Researcher: What is the target here, and what are we starting from?

Modeller: The target is a DUF4364 domain-containing protein from Ruminococcus, and the binder is a 63-residue minibinder. Structures and binding outcomes alike are computed here; nothing has been measured.

Target sequence: MEHNTADLTNIELNDLHLINILLCYLLYRIKEPVTPDALYDIAVSTGIINYFYYQDSLDFLTKNGSLELKPDKKGKACYMLTPQGELCALRLKQYVPKIFRDKLVLAALRYIARQKYENEVRITYEPMDKGYYVHLRCLDTGDDLLDMKMFAPDLRQAKLLGERIMKNPLGFYGKILDIALQNEEEPYDLSDN
Starting design: MSEEEEKKKKAEEELKVKAGALKMMLALYVYFKKKGGGASKEQAKQLAEVIDEVLKEIAAELQ

Predicted starting complex, target first:
């Protein structure tokens, strides 16, 4: 029986050269500008990158032209991978052990999912005669994944409901599906006990 | 811009990208040679092939 990367007792990567490749690969997988704070949070979440080597690596990659630190639309500085950095990520990724690459890919995927749903989940509060609608939209590339209005008797309660949903919008959507599907599945869990 | 000038400009940009990447590849090659050991020697050998491939790509673009 094959065991995948279930063992997460990984040691820290203490090699600036491998960290250089790993950061290029991380940014290649994210594929969009990333603020310095966000990149630090992503990289540290893996537990494999030493903080001091992380900073040295960013300085090196920026100086050598693999990364650019440039303002985005709002003037906030963001890291972007250059074509040079992309070539390095693609040609050199095999020199970083797969376990480190897999942990970083997972961190990148979590970041992408979080950004997508924070940017693609909208809550608005629509007034009506005697209360508010909390209007939740979860958007996908072309169609709404969920479009729901929920009544609340006043704005305070509407905002409380919306804020709680925004803590985990995907979890909320998943629970709705679970309830709907499970209502037909299980009489066996009856509360006789 | 003529078709000839556009093709030349694109080739120059690709050259700059590959030359920049070669600097990082060479730094990594030196690292593997300095680190030593059987695994690092094999990594250096494989990386020399990657470097050679990039150099051949550059040479082809200069034709």
């Amino acid at each position: 029986m094959e065991h995948n990367t279930a063992d997460l007792t990984n040691i820290e990567l203490n090699d600036l050269h491998l960290i250089n490749i790993l950061l290029c690969y991380l940014l290649y997988r994210i594929k969009e500008p990333v603020t310095p704070d966000a990149l630090y949070d992503i990289a540290v979440s893996t537990g494999i990158i030493n903080y001091f080597y992380y900073q040295d690596s960013l300085d090196f990659l920026t100086k050598n032209g693999s990364l650019e630190l440039k303002p985005d639309k709002k003037g906030k500085a963001c890291y972007m991978l250059t074509p040079q950095g992309e070539l390095c990520a693609l040609r050199l990724k095999q020199y970083v052990p797969k376990i480190f690459r897999d942990k970083l890919v997972l961190a990148a995927l979590r970041y992408i999912a979080r950004q997508k749903y924070e940017n693609e989940v909208r809550i608005t509060y629509e007034p009506m005669d005697k209360g508010y609608y909390v209007h939740l939209r979860c958007l996908d590339t072309g169609d709404d994944l969920l479009d729901m209005k929920m009544f609340a008797p006043d704005l305070r309660q509407a905002k409380l409901l919306g804020e709680r949903i925004m803590k985990n919008p995907l979890g909320f959507y998943g629970k709705i599906l679970d309830i709907a599907l499970q209502n037909e599945e299980e009489p066996y869990d009856l509360s006789d006990n | 811009m003529s078709e000839e000038e556009e093709k030349k400009k694109k080739a120059e940009e690709e050259l700059k990208v590959k030359a920049g990447a070669l600097k990082m590849m060479l730094a990594l090659y030196v690292y593997f040679k300095k680190k030593g050991g059987g695994a690092s020697k094999e990594q250096a050998k494989q990386l020399a092939e990657v470097i050679d491939e990039v150099l051949k790509e550059i040479a082809a673009e200069l034709q």

Researcher: How does the starting design sit on the target?

Modeller: It is modelled with two helices against a mostly helical surface. On helix 1, Met24 fills a greasy spot formed by the target's Asn20, Ile21, Leu61 and Cys88. Around it, Val17 meets Pro83 and Gln84, Ala21 meets Leu87, Met25 covers Arg91 and Leu92, and Leu28 reaches Ile21, Leu92 and Tyr95. Tyr31 hydrogen-bonds to Asp15 and also touches His17, while Phe32 rests on Tyr95. On helix 2, Gln43 and Leu47 contact Tyr95, Leu47 also through a backbone hydrogen bond, and Glu57 forms a salt bridge with Arg91.

Researcher: Take A27L first, on helix 1. What does a larger greasy side chain do there?

Modeller: Predicted binding is essentially unchanged, so the starting design remains the best design so far. Ala27 only grazes the target's His17, whereas Leu27 reaches Phe60. The extra greasy contact is real in the model, but it brings no visible gain.

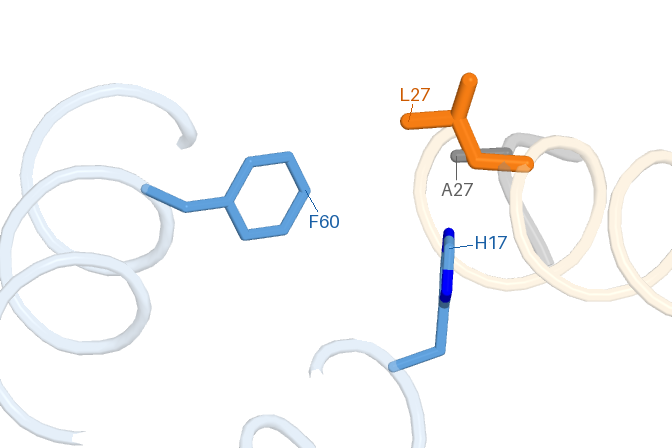
A27L on the binder, with the old side chain in gray, the new one in orange and the target's His17 and Phe60 in blue. These views use one predicted model apiece and draw its polar contacts as dashes; the text goes by what most predictions agree on, which may be fewer bonds.

Researcher: Next is M24H, in the middle of helix 1. How does that design fare?

Modeller: It is far less likely to bind, by the model, and is not kept. Met24 sits among Asn20, Ile21, Leu61 and Cys88 of the target. With His24, the model settles on no arrangement reliable enough to read contacts from. A likely reason is that a polar ring is a poor replacement for a flexible, greasy chain in a largely nonpolar spot.

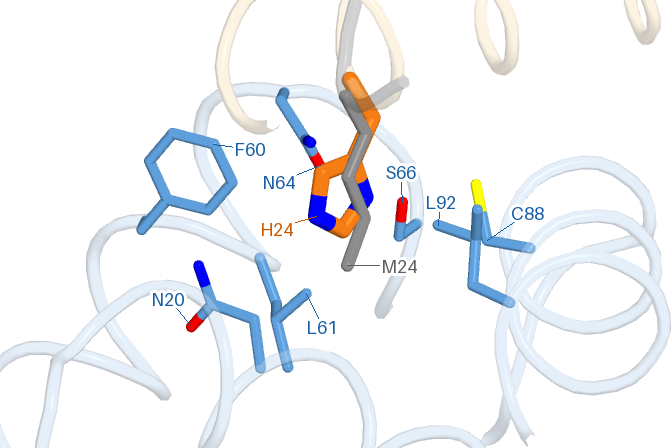
M24H on the binder, shown with target residues including Asn20, Leu61 and Cys88.

Researcher: And E53Y, on helix 2?

Modeller: The modelled interface deteriorates sharply, and Glu53 stays. Glu53 is only at the edge of the target's Arg91; Tyr53 lies against that arginine, yet the neighbouring salt bridge from Glu57 to Arg91 disappears. Swapping a negative charge for a neutral ring beside a positive residue probably costs more than the added contact returns.

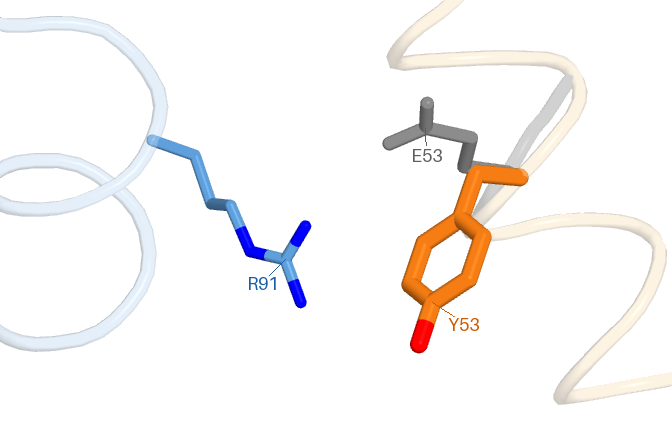
E53Y on the binder, next to the target's Arg91.

Researcher: What about Q46S, also on helix 2?

Modeller: Predicted binding is stronger, and this substitution is carried forward: the best design so far now has Ser46. Gln46 makes only slight contact with the target's Tyr95. Ser46 sits against Tyr95 and hydrogen-bonds to it through both its backbone and its side chain. The small polar side chain perhaps allows a closer approach than the longer glutamine does.

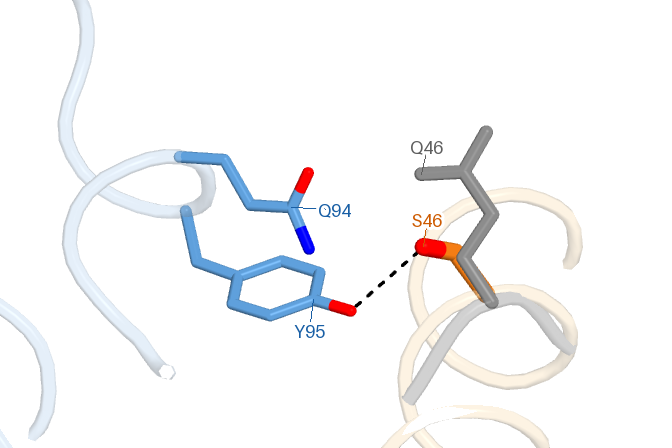
Q46S on the binder, near the target's Gln94 and Tyr95.

Researcher: With Ser46 in place, how does L28S on helix 1 turn out?

Modeller: This design is much less likely to bind, by the model, so Leu28 is retained. Leu28 touches Ile21 and Tyr95 of the target. Ser28 gives up both and gains a hydrogen bond to His17. That one polar contact does not seem to repay the lost greasy surface.

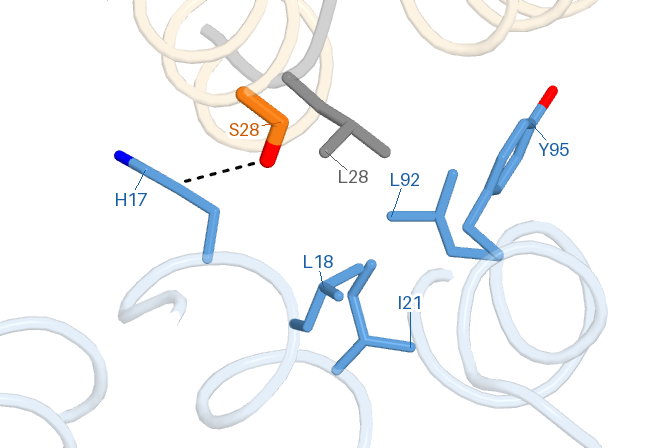
L28S on the binder, with the target's His17, Ile21 and Tyr95 among the residues drawn.

Researcher: Consider M25Y, one turn earlier on the same helix.

Modeller: Predicted binding is weaker, and Met25 stays. Met25 covers the target's Arg91 and Leu92; Tyr25 keeps both and adds Cys88. Elsewhere, Gly20 gains a backbone hydrogen bond to Gln84 and Met24 reaches Leu92, but Ser46 loses its backbone hydrogen bond to Tyr95 and Glu57 its salt bridge with Arg91. The bulky ring may fit only by disturbing helix 2.

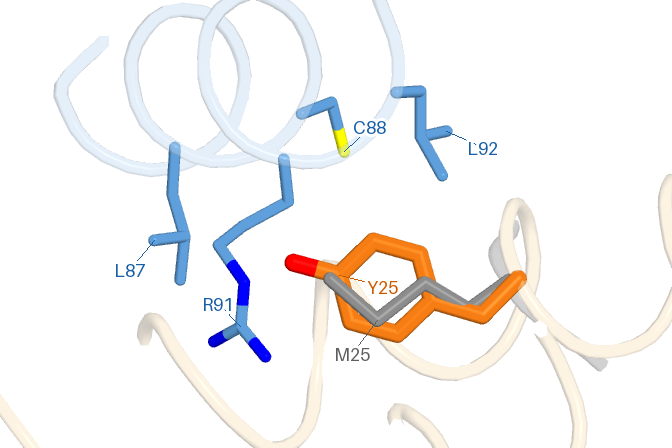
M25Y on the binder, facing the target's Cys88, Arg91 and Leu92.

Researcher: On helix 2, what does L47N do?

Modeller: The modelled interface deteriorates, and the substitution is dropped. Leu47 and Asn47 show the same listed contacts: each lies against the target's Tyr95 and holds it with a backbone hydrogen bond. The contacts therefore don't separate the two. Asparagine's polarity, in place of a greasy side chain against an aromatic ring, is a plausible cause.

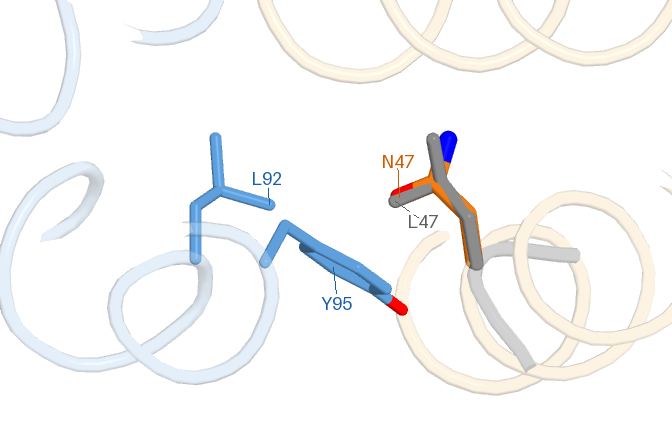
L47N on the binder, beside the target's Leu92 and Tyr95.

Researcher: Back to position 28, this time with L28V.

Modeller: No clear change in predicted binding, so Leu28 stays. Val28 keeps the target's Ile21 but no longer reaches Tyr95. Met24 picks up Leu92 and Val50 picks up Arg91, which may offset the loss. Unlike serine, valine remains greasy, and that appears to be enough here.

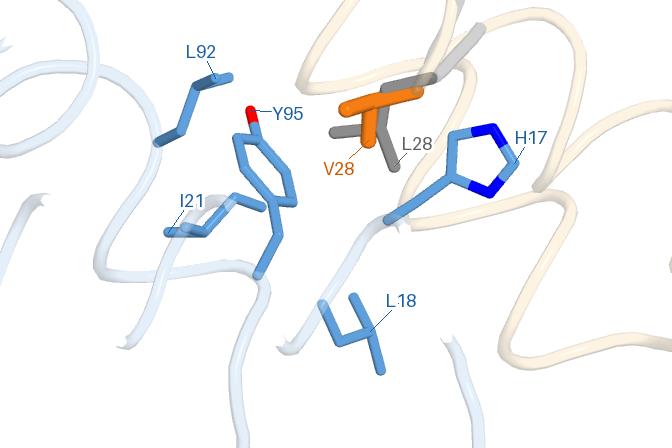
L28V on the binder, with the target's Ile21, Leu92 and Tyr95 among the residues drawn.

Researcher: How does the design with E57Q, on helix 2, compare?

Modeller: It is about as likely to bind as the best design so far, by the model, and Glu57 is kept. Glu57 pairs with the target's Arg91, while neutral Gln57 has no lasting contact. Glu53 takes over the salt bridge to Arg91 and Val50 also touches it, which may be why the change costs so little.

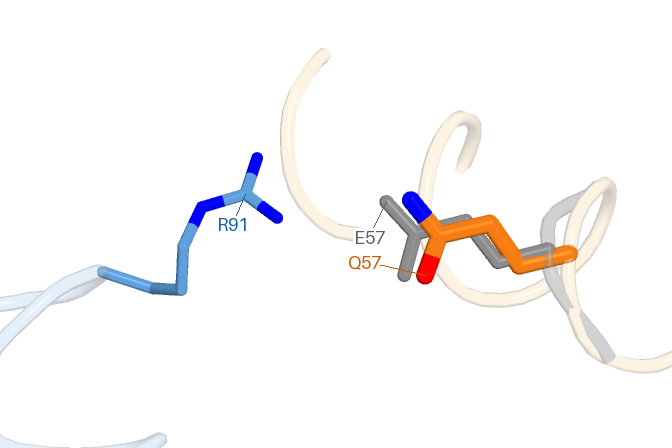
E57Q on the binder, near the target's Arg91.

Researcher: G20A adds a single methyl group on helix 1. What follows?

Modeller: A large drop in predicted binding, so Gly20 remains. Gly20 hardly meets the target's Gln84, whereas Ala20 presses against it. The contact list shows a gain and no loss, so it does not explain the result. Perhaps there is too little room for even a small side chain.

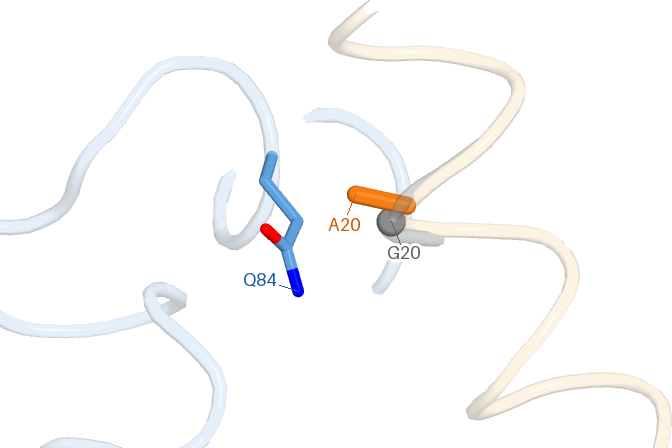
G20A on the binder, against the target's Gln84.

Researcher: And E57Y, with a ring where glutamine was tried?

Modeller: Weaker predicted binding this time, and the substitution goes no further. Tyr57 makes no stable contact with the target. As with glutamine, Glu53 takes up the salt bridge to Arg91 and Val50 touches that residue; Gly20 even gains a backbone hydrogen bond to Gln84. Losing the original salt bridge therefore cannot be the whole story. The bulk of the ring may be the problem, though the contacts don't show it.

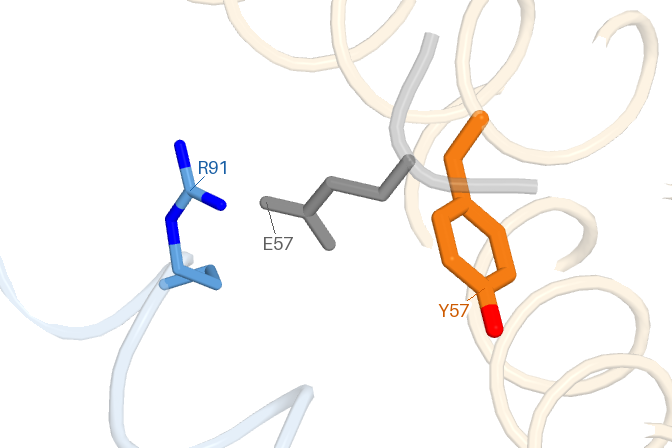
E57Y on the binder, near the target's Arg91.

Researcher: What does M25G do, removing the side chain altogether?

Modeller: The modelled interface deteriorates badly, and Met25 stays once more. Met25 covers the target's Arg91 and Leu92, but Gly25 leaves only a trace of contact with Leu92. Tyr31 gains a touch on Leu18, which doesn't compensate. The simplest inference is that the site needs the greasy bulk glycine lacks.

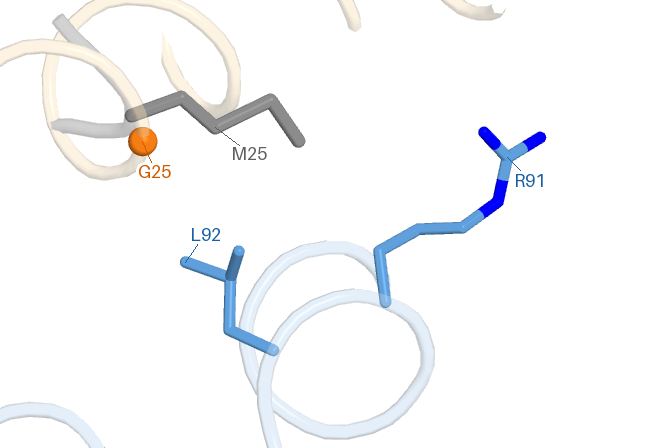
M25G on the binder, facing the target's Arg91 and Leu92.

Researcher: Near the end of helix 1, how does Y31H perform?

Modeller: The modelled interface improves, and His31 joins Ser46 in the best design so far. Like Tyr31, His31 hydrogen-bonds to the target's Asp15 and lies against Asp15 and His17. What is new is a salt bridge from the binder's Lys35 to Asp15. Pairing opposite charges there probably helps, and the smaller ring may make it easier.

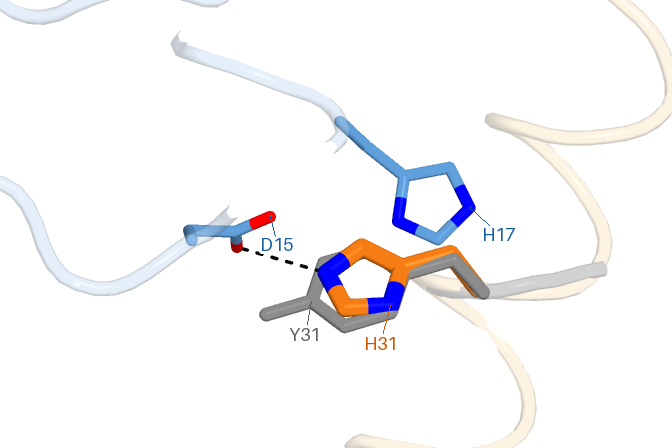
Y31H on the binder, with the target's Asp15 and His17.

Researcher: Now L47V, on this updated design.

Modeller: Predicted binding stays level, and Leu47 is kept. Val47 retains both the contact with the target's Tyr95 and the backbone hydrogen bond to it, though Gln43 no longer touches that tyrosine. Valine is shorter but still greasy, which fits its being tolerated where asparagine is not.

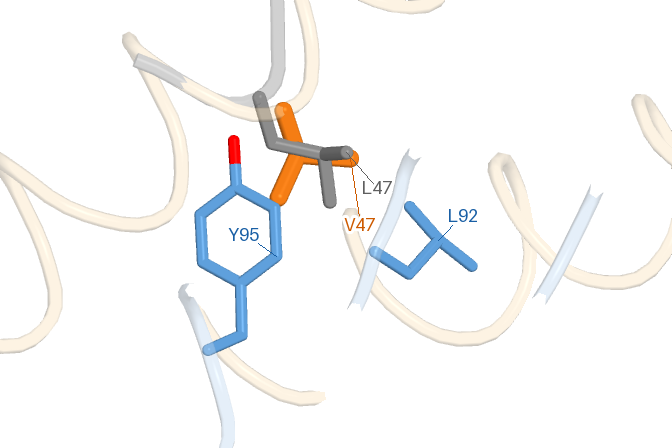
L47V on the binder, beside the target's Leu92 and Tyr95.

Researcher: What happens with L28Y, a large aromatic at position 28?

Modeller: Predicted binding is far weaker, so Leu28 holds its place. Leu28 touches Ile21, Leu92 and Tyr95 of the target; Tyr28 keeps Ile21 and Tyr95, swaps Leu92 for His17, and His31 loses its packing against Asp15. The ring is probably too bulky for this spot.

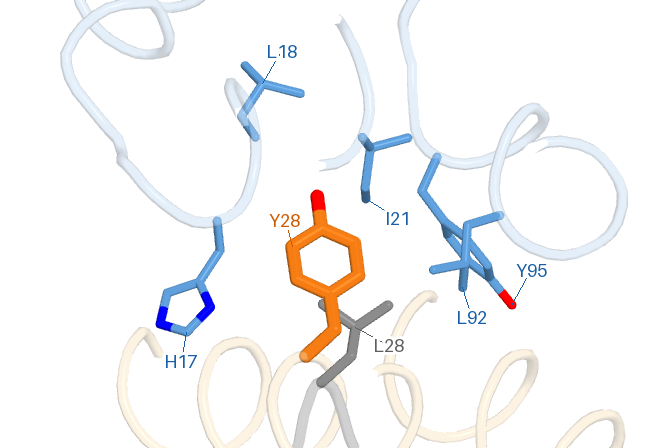
L28Y on the binder, with the target's His17, Ile21, Leu92 and Tyr95 among the residues drawn.

Researcher: Does S40D, on helix 2, alter anything?

Modeller: Nothing noticeable in predicted binding, and Ser40 stays. Neither Ser40 nor Asp40 has a steady contact with the target, so the added negative charge has no partner there.

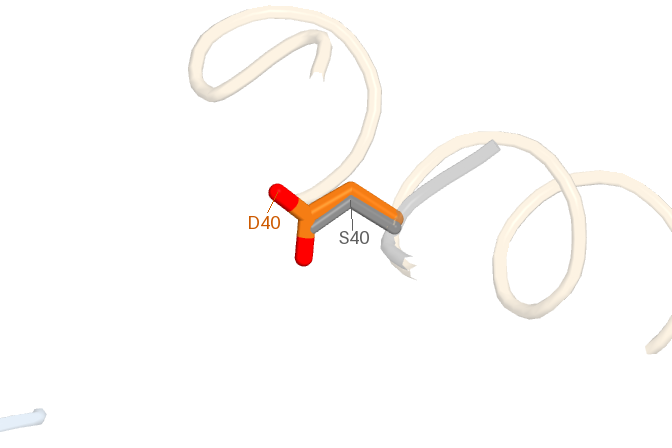
S40D on the binder, where no target residue is close enough to be drawn.

Researcher: And M1P, at the loose start of the chain?

Modeller: The model again sees no real difference, and Met1 is retained. Both Met1 and Pro1 lie away from the target, so little effect is expected.

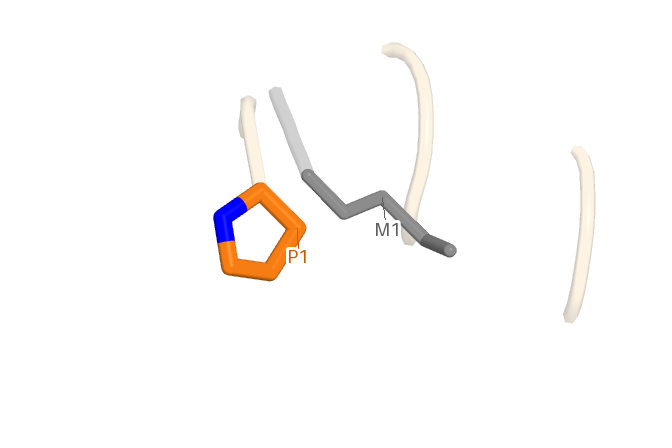
M1P on the binder, where no target residue is close enough to be drawn.

Researcher: E57Q comes up again, now alongside His31. Does the new background matter?

Modeller: Not detectably: predicted binding is unchanged, and Glu57 stays. Gln57 just brushes the target's Arg91, while Glu53 again forms the salt bridge and Val50 again makes contact. The same handover appears in both backgrounds.

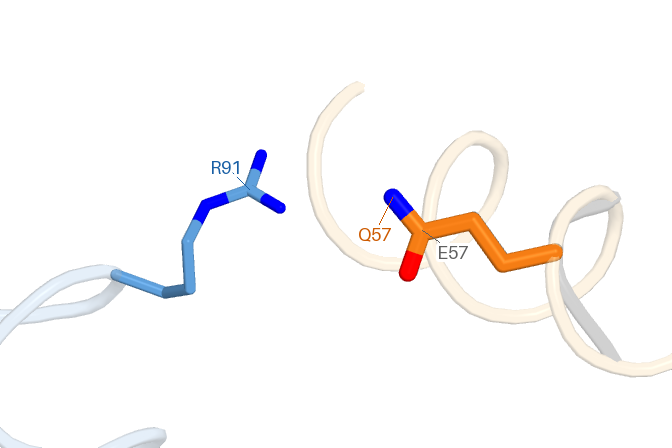
E57Q on the binder carrying His31, near the target's Arg91.

Researcher: Which design ends up as the overall best?

Modeller: The one carrying Q46S and Y31H. Its predicted binding is far stronger than the starting design's, and its modelled interface is confident.

Final design: MSEEEEKKKKAEEELKVKAGALKMMLALYVHFKKKGGGASKEQAKSLAEVIDEVLKEIAAELQ

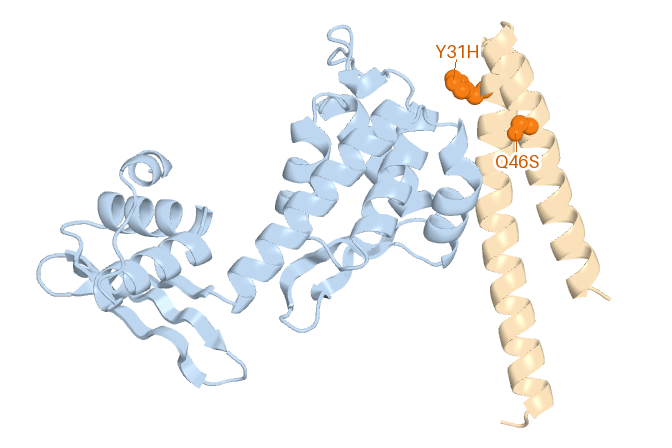
The whole final complex, with the target in pale blue, the binder in pale orange and the changed side chains, Ser46 and His31, as orange spheres.

Researcher: So what does this target want from a binder?

Modeller: The predictions favor a greasy core on helix 1. Position 24 suits methionine, and histidine fails there. Position 25 also favors methionine, since glycine is too little and tyrosine does worse. Position 28 wants a mid-sized greasy chain: leucine or valine, but neither serine nor tyrosine. Position 20 is best left as glycine.

Around Tyr95, the predictions favor serine at position 46 and leucine or valine at 47, with asparagine avoided. Near Asp15, histidine at 31 does better than tyrosine, perhaps because Lys35 then joins in. Near Arg91, it seems wise to keep a negative charge available: Glu53 can cover for Glu57 when 57 becomes glutamine, but tyrosine is unfavorable at either position. Changes away from the target, as at 1 and 40, do little.